# Minibinder substitutions against a Sinobacterium DUF1508 protein

The binder covered an exposed strand edge on a DUF1508 domain-containing protein from Sinobacterium, along with a neighbouring strand, an acidic loop, part of a helix and the tryptophan that ends the chain. All structures and outcomes here came from computation, and no affinity was measured.

Target sequence (possibly one domain of the protein): MDNSISETITDNGKTLTIKVTENDQGWWLEIVSSNDNITNYEDAFESEQAALEEARAAVAECGVDSFFW

Starting binder, 94 residues: SPLEKIGGYYSLAFRARAIDKNGNEVVVPNIVRMKSPEKAEKLREFLERISGEKIENPFQVIEIEIRSPEDVEELIELSGAPPSMRRLREALEQ

Here is the predicted structure of the unmutated complex.
């Protein structure tokens, strides 16, 4: 059974849902765009906090628009 | 096609489609962020082999159909096992 959490970021009508899901390999990060595109990471993170920090850093660095393709 | 590191990661984009045994379609439209240039090149080679298309830039979205358990496991090994990828695996496990 997977534990998961999500948080959202909205900018100018575009919404990203940051989903972090734990399984026996670690914490998997997905950034889900409101147009249903998914950005994921090849490696699991060591903690929920590490995944959330990476997601927030990626959005801050790349901008919300970069996740819509 | 060049693999470029953007924001500390290599990226490849694909829309993967699988048909489960009931005929239902599972579609995963995904960009994978990767730290390893070796895995990124292997994923690019996999995507080109399955699609028959060349990847010429990191923003190109490759359409692929996954028809075998062996191919979905290779995709997961190269791109990770978040819930979206596990749905693809589940479609093909039976």
């Amino acid at each position: 059974m997977d534990n998961s959490i999500s948080e959202t970021i909205t900018d100018n009508g575009k919404t990203l849902t940051i989903k972090v899901t734990e399984n026996d390999q670690g914490w998997w990060l997905e950034i889900v765009s409101s147009n249903d595109n998914i950005t994921n990471y090849e490696d699991a993170f060591e903690s929920e906090q590490a995944a959330l920090e990476e997601a927030r850093a990626a959005v801050a660095e790349c901008g919300v628009d970069s996740f819509f393709w | 096609s060049p693999l470029e590191k953007i924001g500390g990661y290599y990226s490849l984009a694909f829309r993967a489609r699988a048909i489960d045994k009931n005929g239902n379609e599972v579609v995963v439209p995904n960009i994978v962020r990767m730290k390893s240039p070796e895995k990124a090149e292997k994923l690019r080679e996999f995507l080109e082999r399955i699609s028959g298309e060349k990847i010429e830039n990191p923003f190109q979205v490759i359409e692929i159909e996954i028809r075998s358990p062996e191919d979905v496991e290779e995709l997961i090994e190269l791109s990770g096992a978040p819930p979206s990828m596990r749905r693809l695996r589940e479609a093909l496990e039976q």

In the starting model, the binder's second strand paired with the target's edge through backbone hydrogen bonds, running from binder P29 to R33 alongside target I38 to E42. Binder Y9 lay against target Y41 and E54, and the start of the binder's third helix met target E30. Each step made substitutions in the parent, the best design up to that point, and was compared with it.

## 1. I31→R

I31→R, in the binder's pairing strand, gave a predicted gain. Isoleucine had packed against target T39 and W69. Arginine lost the T39 contact but stayed against W69 and kept the backbone hydrogen bonds to target I38 and N40. A long, positive side chain may suit an aromatic ring on an acidic target, though no new contact of its own accounted for the gain. This design became the parent.

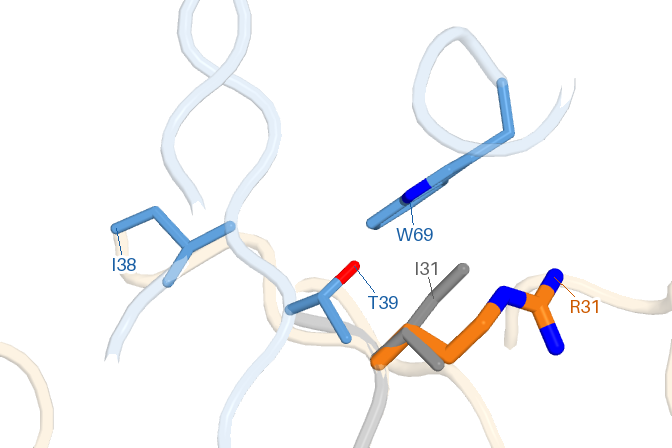
Binder I31→R near target I38, T39 and W69, with the old side chain in gray, the new one in orange and target residues in blue. Each close-up shows one of several predicted models, with close polar atoms joined by dashes; some don't hold up in repeat predictions, and the text doesn't count them.

## 2. P29→I and S79→T

Together, P29→I and S79→T produced a large predicted loss. In the pairing strand, I29 kept the backbone bond to target I38 and added packing on W69. In the second helix, T79 kept the backbone bond to target N40. Nearby, binder A81 and P82 lost contact with target W28, and P82 also left E30. Both new side chains branch close to the backbone and may have fitted poorly, but their effects could not be separated. Neither was kept.

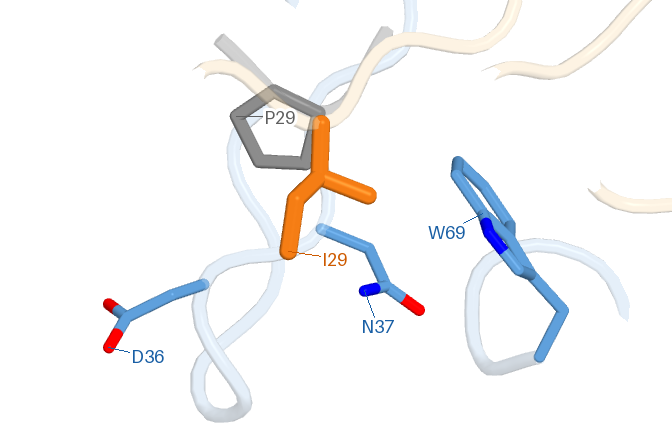
Binder P29→I with target D36, N37 and W69.

## 3. N30→P and V61→P

The pair N30→P and V61→P was predicted to be harmless. Asparagine had packed on target I38 and hydrogen-bonded to N40, whereas proline only rested against N40. The binder's loop residue 61 touched target W69 as before. Backbone bonds from binder P29 to target I38 and from binder S79 to target N40 disappeared, while binder S84 gained a bond to N40, perhaps in partial compensation. The parent stayed as it was.

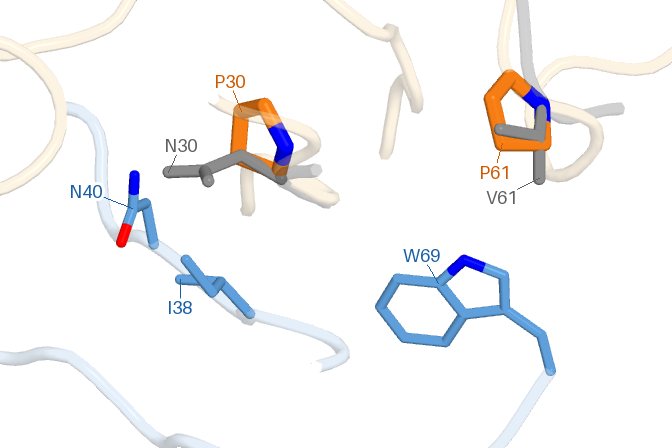
Binder N30→P and V61→P with target I38, N40 and W69.

## 4. P29→S and P83→A

A predicted gain followed P29→S and P83→A. Serine kept the backbone bond to target I38 and added hydrogen bonds to N37 and W69, which proline's side chain cannot make. At the start of the third helix, alanine exchanged proline's packing on target T21 and E30 for a backbone bond to E30, plausibly because it has a free backbone NH.

Binder K39 also gained a salt bridge to target D43. Binder V32 left target E42, and binder A81 and P82 left target W28, so losing W28 was probably not enough to explain step 2. Either substitution could have supplied the gain, and both were carried forward.

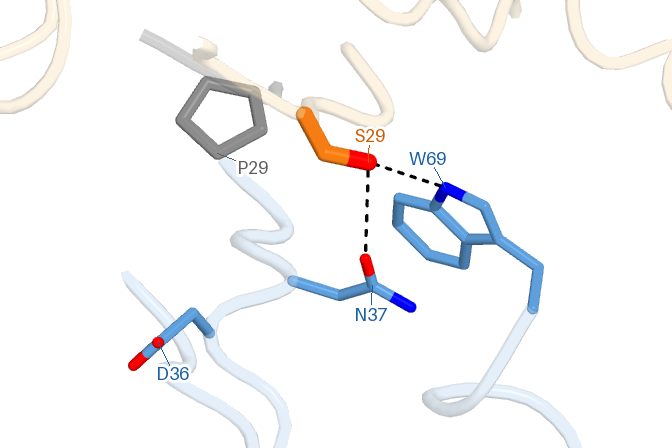
Binder P29→S with target D36, N37 and W69.

## 5. R15→F and N30→Q

R15→F with N30→Q was predicted to be neutral. In the binder's first strand, phenylalanine packed on target W69, which arginine had only grazed. Glutamine, a longer amide, reproduced asparagine's contacts with target I38 and N40. Binder R31 gained a hydrogen bond to the backbone of target S66, but the additions brought no advantage and the pair was dropped.

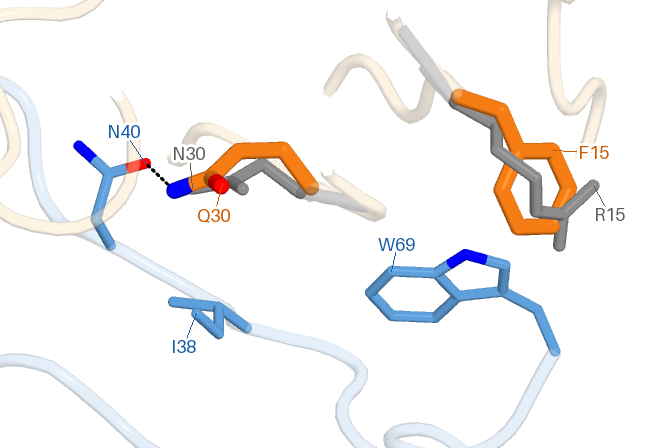
Binder N30→Q and R15→F with target I38, N40 and W69.

## 6. R15→F

On its own, R15→F brought no predicted change. The ring again replaced a glancing contact with packing on target W69. Binder R31 and V61 already lay against that tryptophan, so further cover may have had little to offer. The parent kept R15.

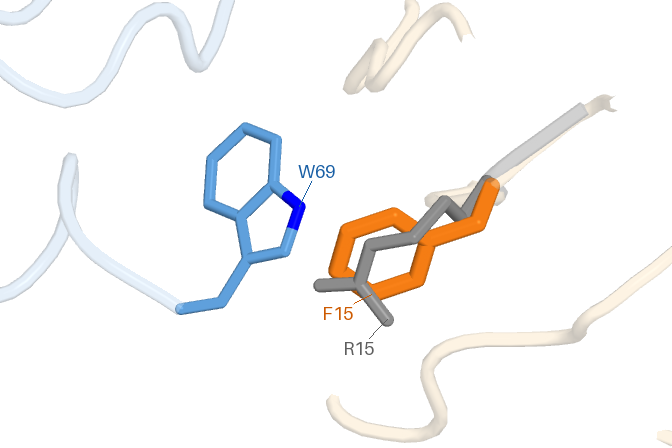
Binder R15→F with target W69.

## 7. N30→L and L78→F

Combining N30→L with L78→F was predicted to be very harmful. Leucine still packed on target I38 but could not hydrogen-bond to N40. In the second helix, L78 had brushed target E42, and phenylalanine found no lasting contact. Binder S29 traded its hydrogen bonds to target N37 and W69 for simple packing, while binder R15 gained a bond to the W69 backbone.

Position 30 had lost its N40 bond without harm in step 3, so the weakened S29 contacts or the larger residue at 78 may have mattered more. Both substitutions were discarded.

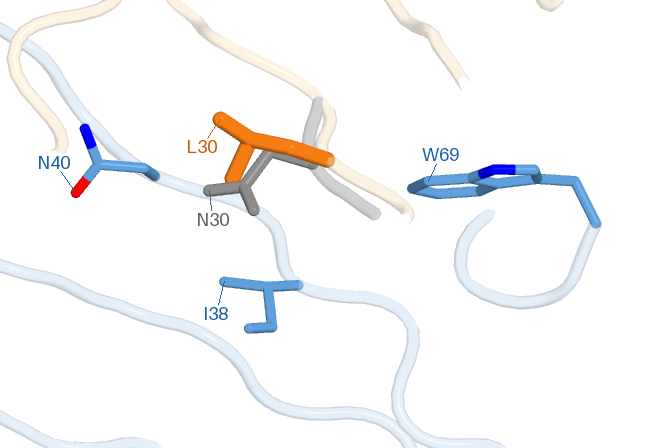
Binder N30→L with target I38, N40 and W69.

## 8. E53→K

The charge reversal E53→K was predicted to be harmless. Neither side chain at this binder loop position held a contact with the target. Binder S29 gained packing on target N37 and binder S84 a hydrogen bond to target E30, without benefit. Positive charge this far from the interface apparently did little, and the parent was retained.

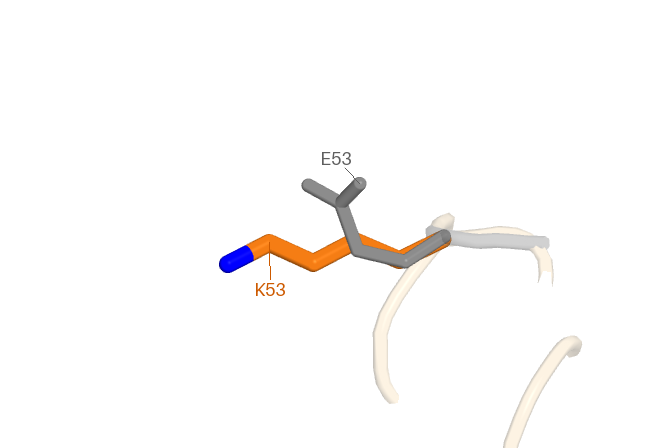
Binder E53→K, with no target residue close enough to draw.

## 9. K5→L and I6→S

K5→L and I6→S, near the binder's N-terminus, gave a predicted loss. Position 5 stayed clear of the target. Isoleucine 6 had just reached target C62, and serine lay against target E61 instead. These contacts did not explain the loss, although exposing a leucine or removing a hydrophobic isoleucine could have unsettled the binder's loop. The pair was not kept.

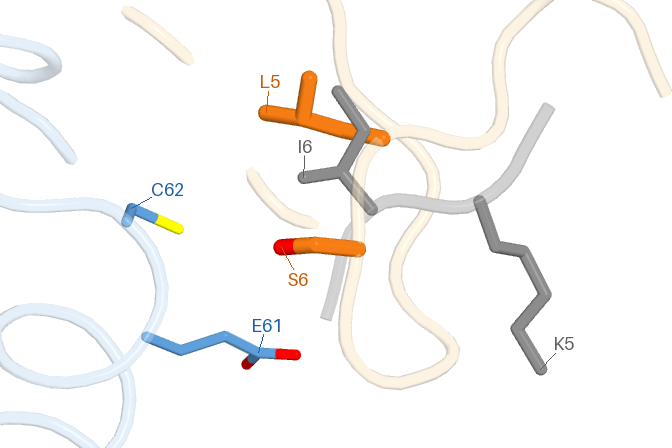
Binder I6→S and K5→L with target E61 and C62.

## 10. N30→Q and P37→E

No predicted gain or loss came from N30→Q with P37→E. Glutamine again packed on target I38 and hydrogen-bonded to N40, while position 37, in the binder's first helix, remained off the interface. Binder S29 added packing on target N37, and binder R31 bonded to the backbone of target S66. Either amide seemed to serve at position 30, and the parent stood.

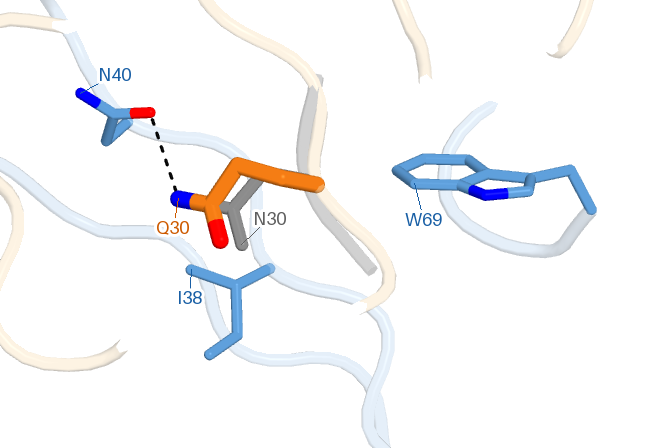
Binder N30→Q with target I38, N40 and W69.

## 11. K39→W and S79→G

With K39→W and S79→G came a large predicted loss. From the first helix, lysine had formed salt bridges with target E42 and D43, and S79 had made a backbone bond to target N40. The binder now adopted a different pose, with W39 against target W69 and G79 only skimming it. Removing the charge that faced the acidic loop may have released the original pose, but glycine could also have loosened the second helix. Neither was carried forward.

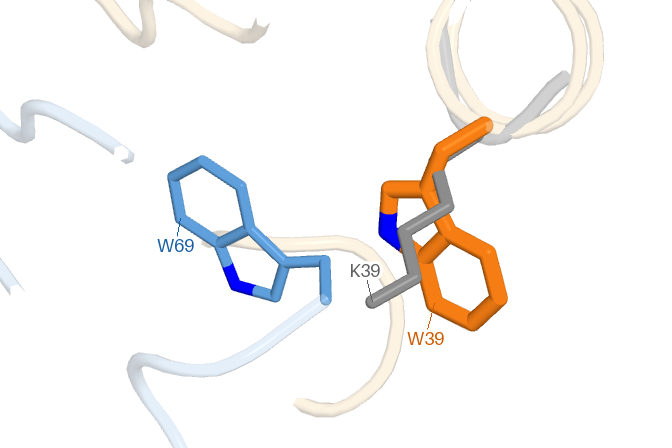
Binder K39→W with target W69, the old binder laid onto the new pose.

## 12. I6→Y and R31→H

I6→Y plus R31→H was predicted to be strongly harmful. Tyrosine lost isoleucine's faint contact with target C62. Histidine kept the strand pairing and packed on target T39 and W69. Binder A13 and S29 gained packing on W69, but S29 lost its hydrogen bonds to target N37 and W69, as in step 7. A shorter, mostly uncharged ring may have been a poor replacement for arginine, though the change at position 6 could equally have contributed. The parent was unchanged.

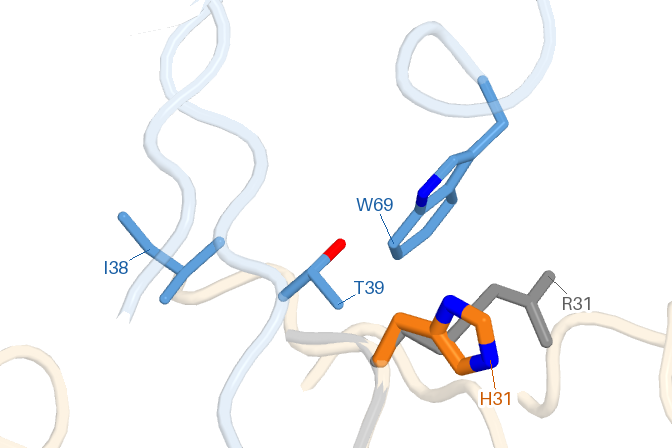
Binder R31→H with target I38, T39 and W69.

## 13. Y9→E

Y9→E alone caused a large predicted loss. The loop tyrosine had packed against target Y41 and E54. Glutamate still touched Y41 but placed its negative charge close to E54. Repulsion and the missing aromatic surface were the likely causes, and a new hydrogen bond from binder S84 to target E30 did not make up for them. Y9 was retained.

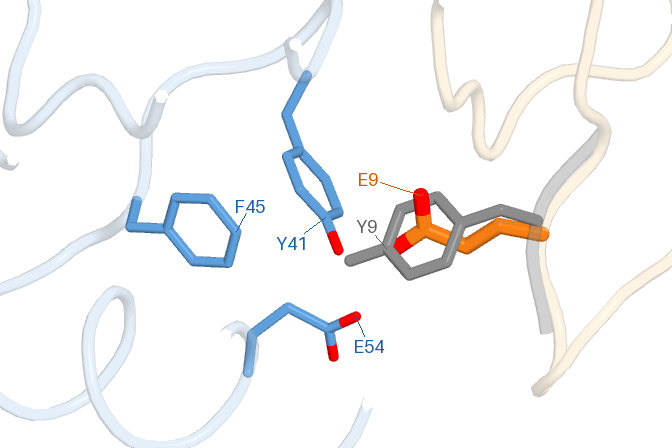
Binder Y9→E with target Y41, F45 and E54.

## 14. Y9→D and R15→K

Y9→D and R15→K together were predicted to be harmful. Aspartate lost tyrosine's packing and again put an acid near target E54, while lysine grazed target W69 much as arginine had. Binder R33 lost the salt bridge it made with E54 in the parent, and binder S84 gained a backbone bond to target E30. Step 13 pointed to position 9 as the likelier cause, although the contacts did not explain why this loss was smaller. Both were dropped.

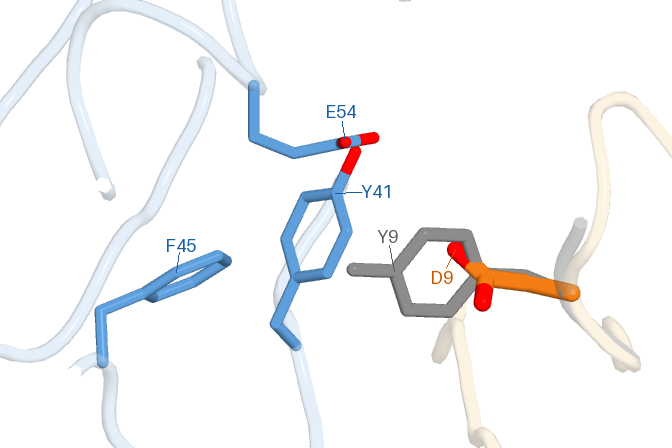
Binder Y9→D with target Y41, F45 and E54.

## 15. R31→K

The conservative R31→K was predicted to be harmless. Lysine preserved the backbone bonds to target I38 and N40 and the packing on W69, and added contact with T39 and a hydrogen bond to the S66 backbone. Binder S29 also gained packing on target N37. The result suggested that a long, positive side chain mattered more than arginine specifically. R31 stayed in the parent.

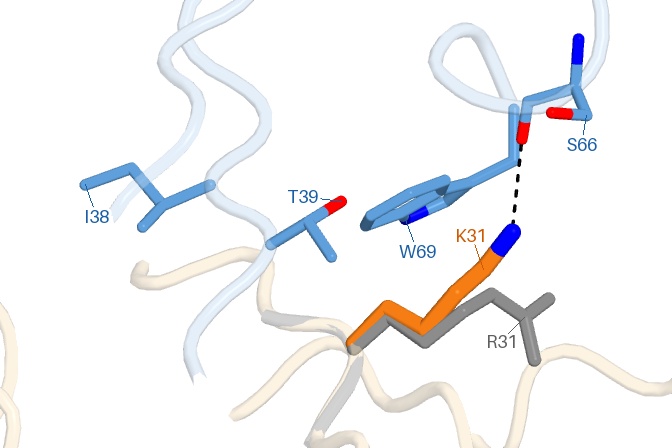
Binder R31→K with target I38, T39, S66 and W69.

## 16. E4→S

E4→S left the prediction essentially unchanged. This binder loop position had no persistent target contact before or after, so removing its charge probably mattered little. Binder S84 gained hydrogen bonds to target E30, again without benefit, and the substitution was not adopted.

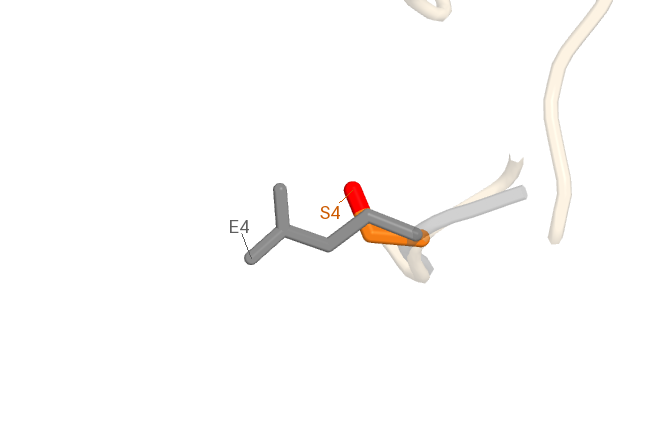
Binder E4→S, with no target residue close enough to draw.

## 17. R33→Q and S84→P

R33→Q combined with S84→P led to a large predicted loss. Glutamine kept the packing on target T39 and Y41 and the backbone bonds to N40 and E42, but lost arginine's hydrogen bond to Y41 and salt bridge to E54. Serine 84 had lightly touched target E30 and I38, and proline packed on I38. Binder R31 gained a bond to the backbone of target S66. The missing arginine contacts offered a plausible explanation, though proline may also have disturbed the third helix. Neither was kept.

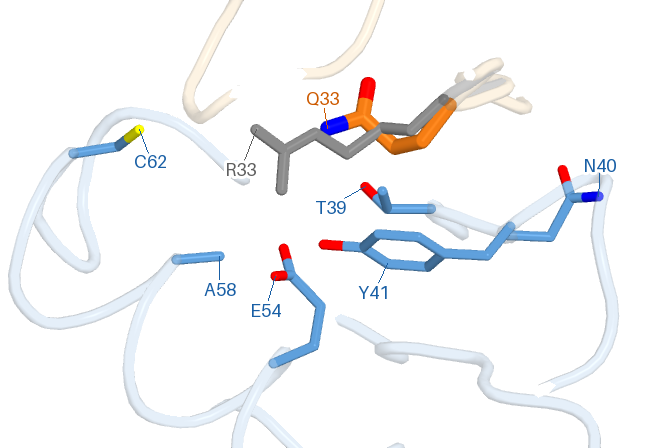
Binder R33→Q with target T39, N40, Y41, E54, A58 and C62.

## The final design

The best design was that of step 4, carrying I31→R, P29→S and P83→A. It showed a large predicted gain over the start, and its interface was modelled with confidence.

Final binder: SPLEKIGGYYSLAFRARAIDKNGNEVVVSNRVRMKSPEKAEKLREFLERISGEKIENPFQVIEIEIRSPEDVEELIELSGAPASMRRLREALEQ

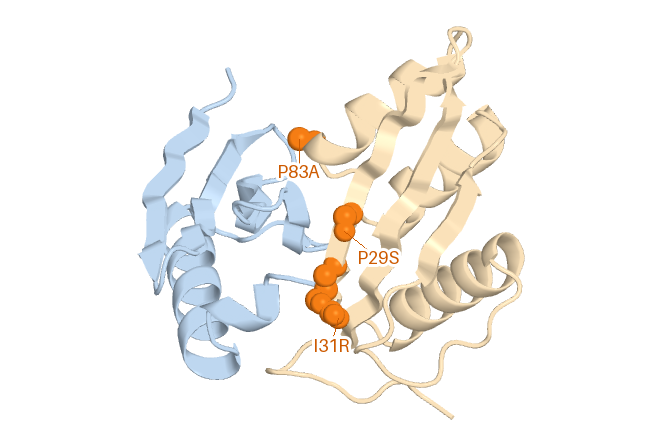
The final complex, with the target in pale blue, the binder in pale orange and side chains that differ from the start as orange spheres.

## What the predictions favored

The predicted interface centred on binder residues 29 to 33, paired with the target from I38 to E42. Along this strand, the models favored a long, positive side chain at 31 beside target W69, and accepted asparagine, glutamine or proline at 30. They also favored a small hydroxyl at 29, reaching target N37 and W69, together with alanine at 83, whose backbone bonded to target E30.

Around the strand, the preferred design kept an aromatic Y9 against target Y41 and E54, R33 reaching the same residues, K39 facing target E42 and D43, and S79 at target N40. The evidence for the last three came only from paired substitutions.

The clearest thing to avoid was an acid at binder position 9, next to target E54. Designs that removed the positive charge at 31, 33 or 39, or lost the S29 side-chain hydrogen bonds, also had large predicted losses, always with two substitutions present. Extra packing on target W69 from position 15 and charge changes at the outlying positions 4 and 53 brought no predicted benefit. Overall, the predictions favored a paired strand supported by positive side chains placed directly against the target's acidic and aromatic residues.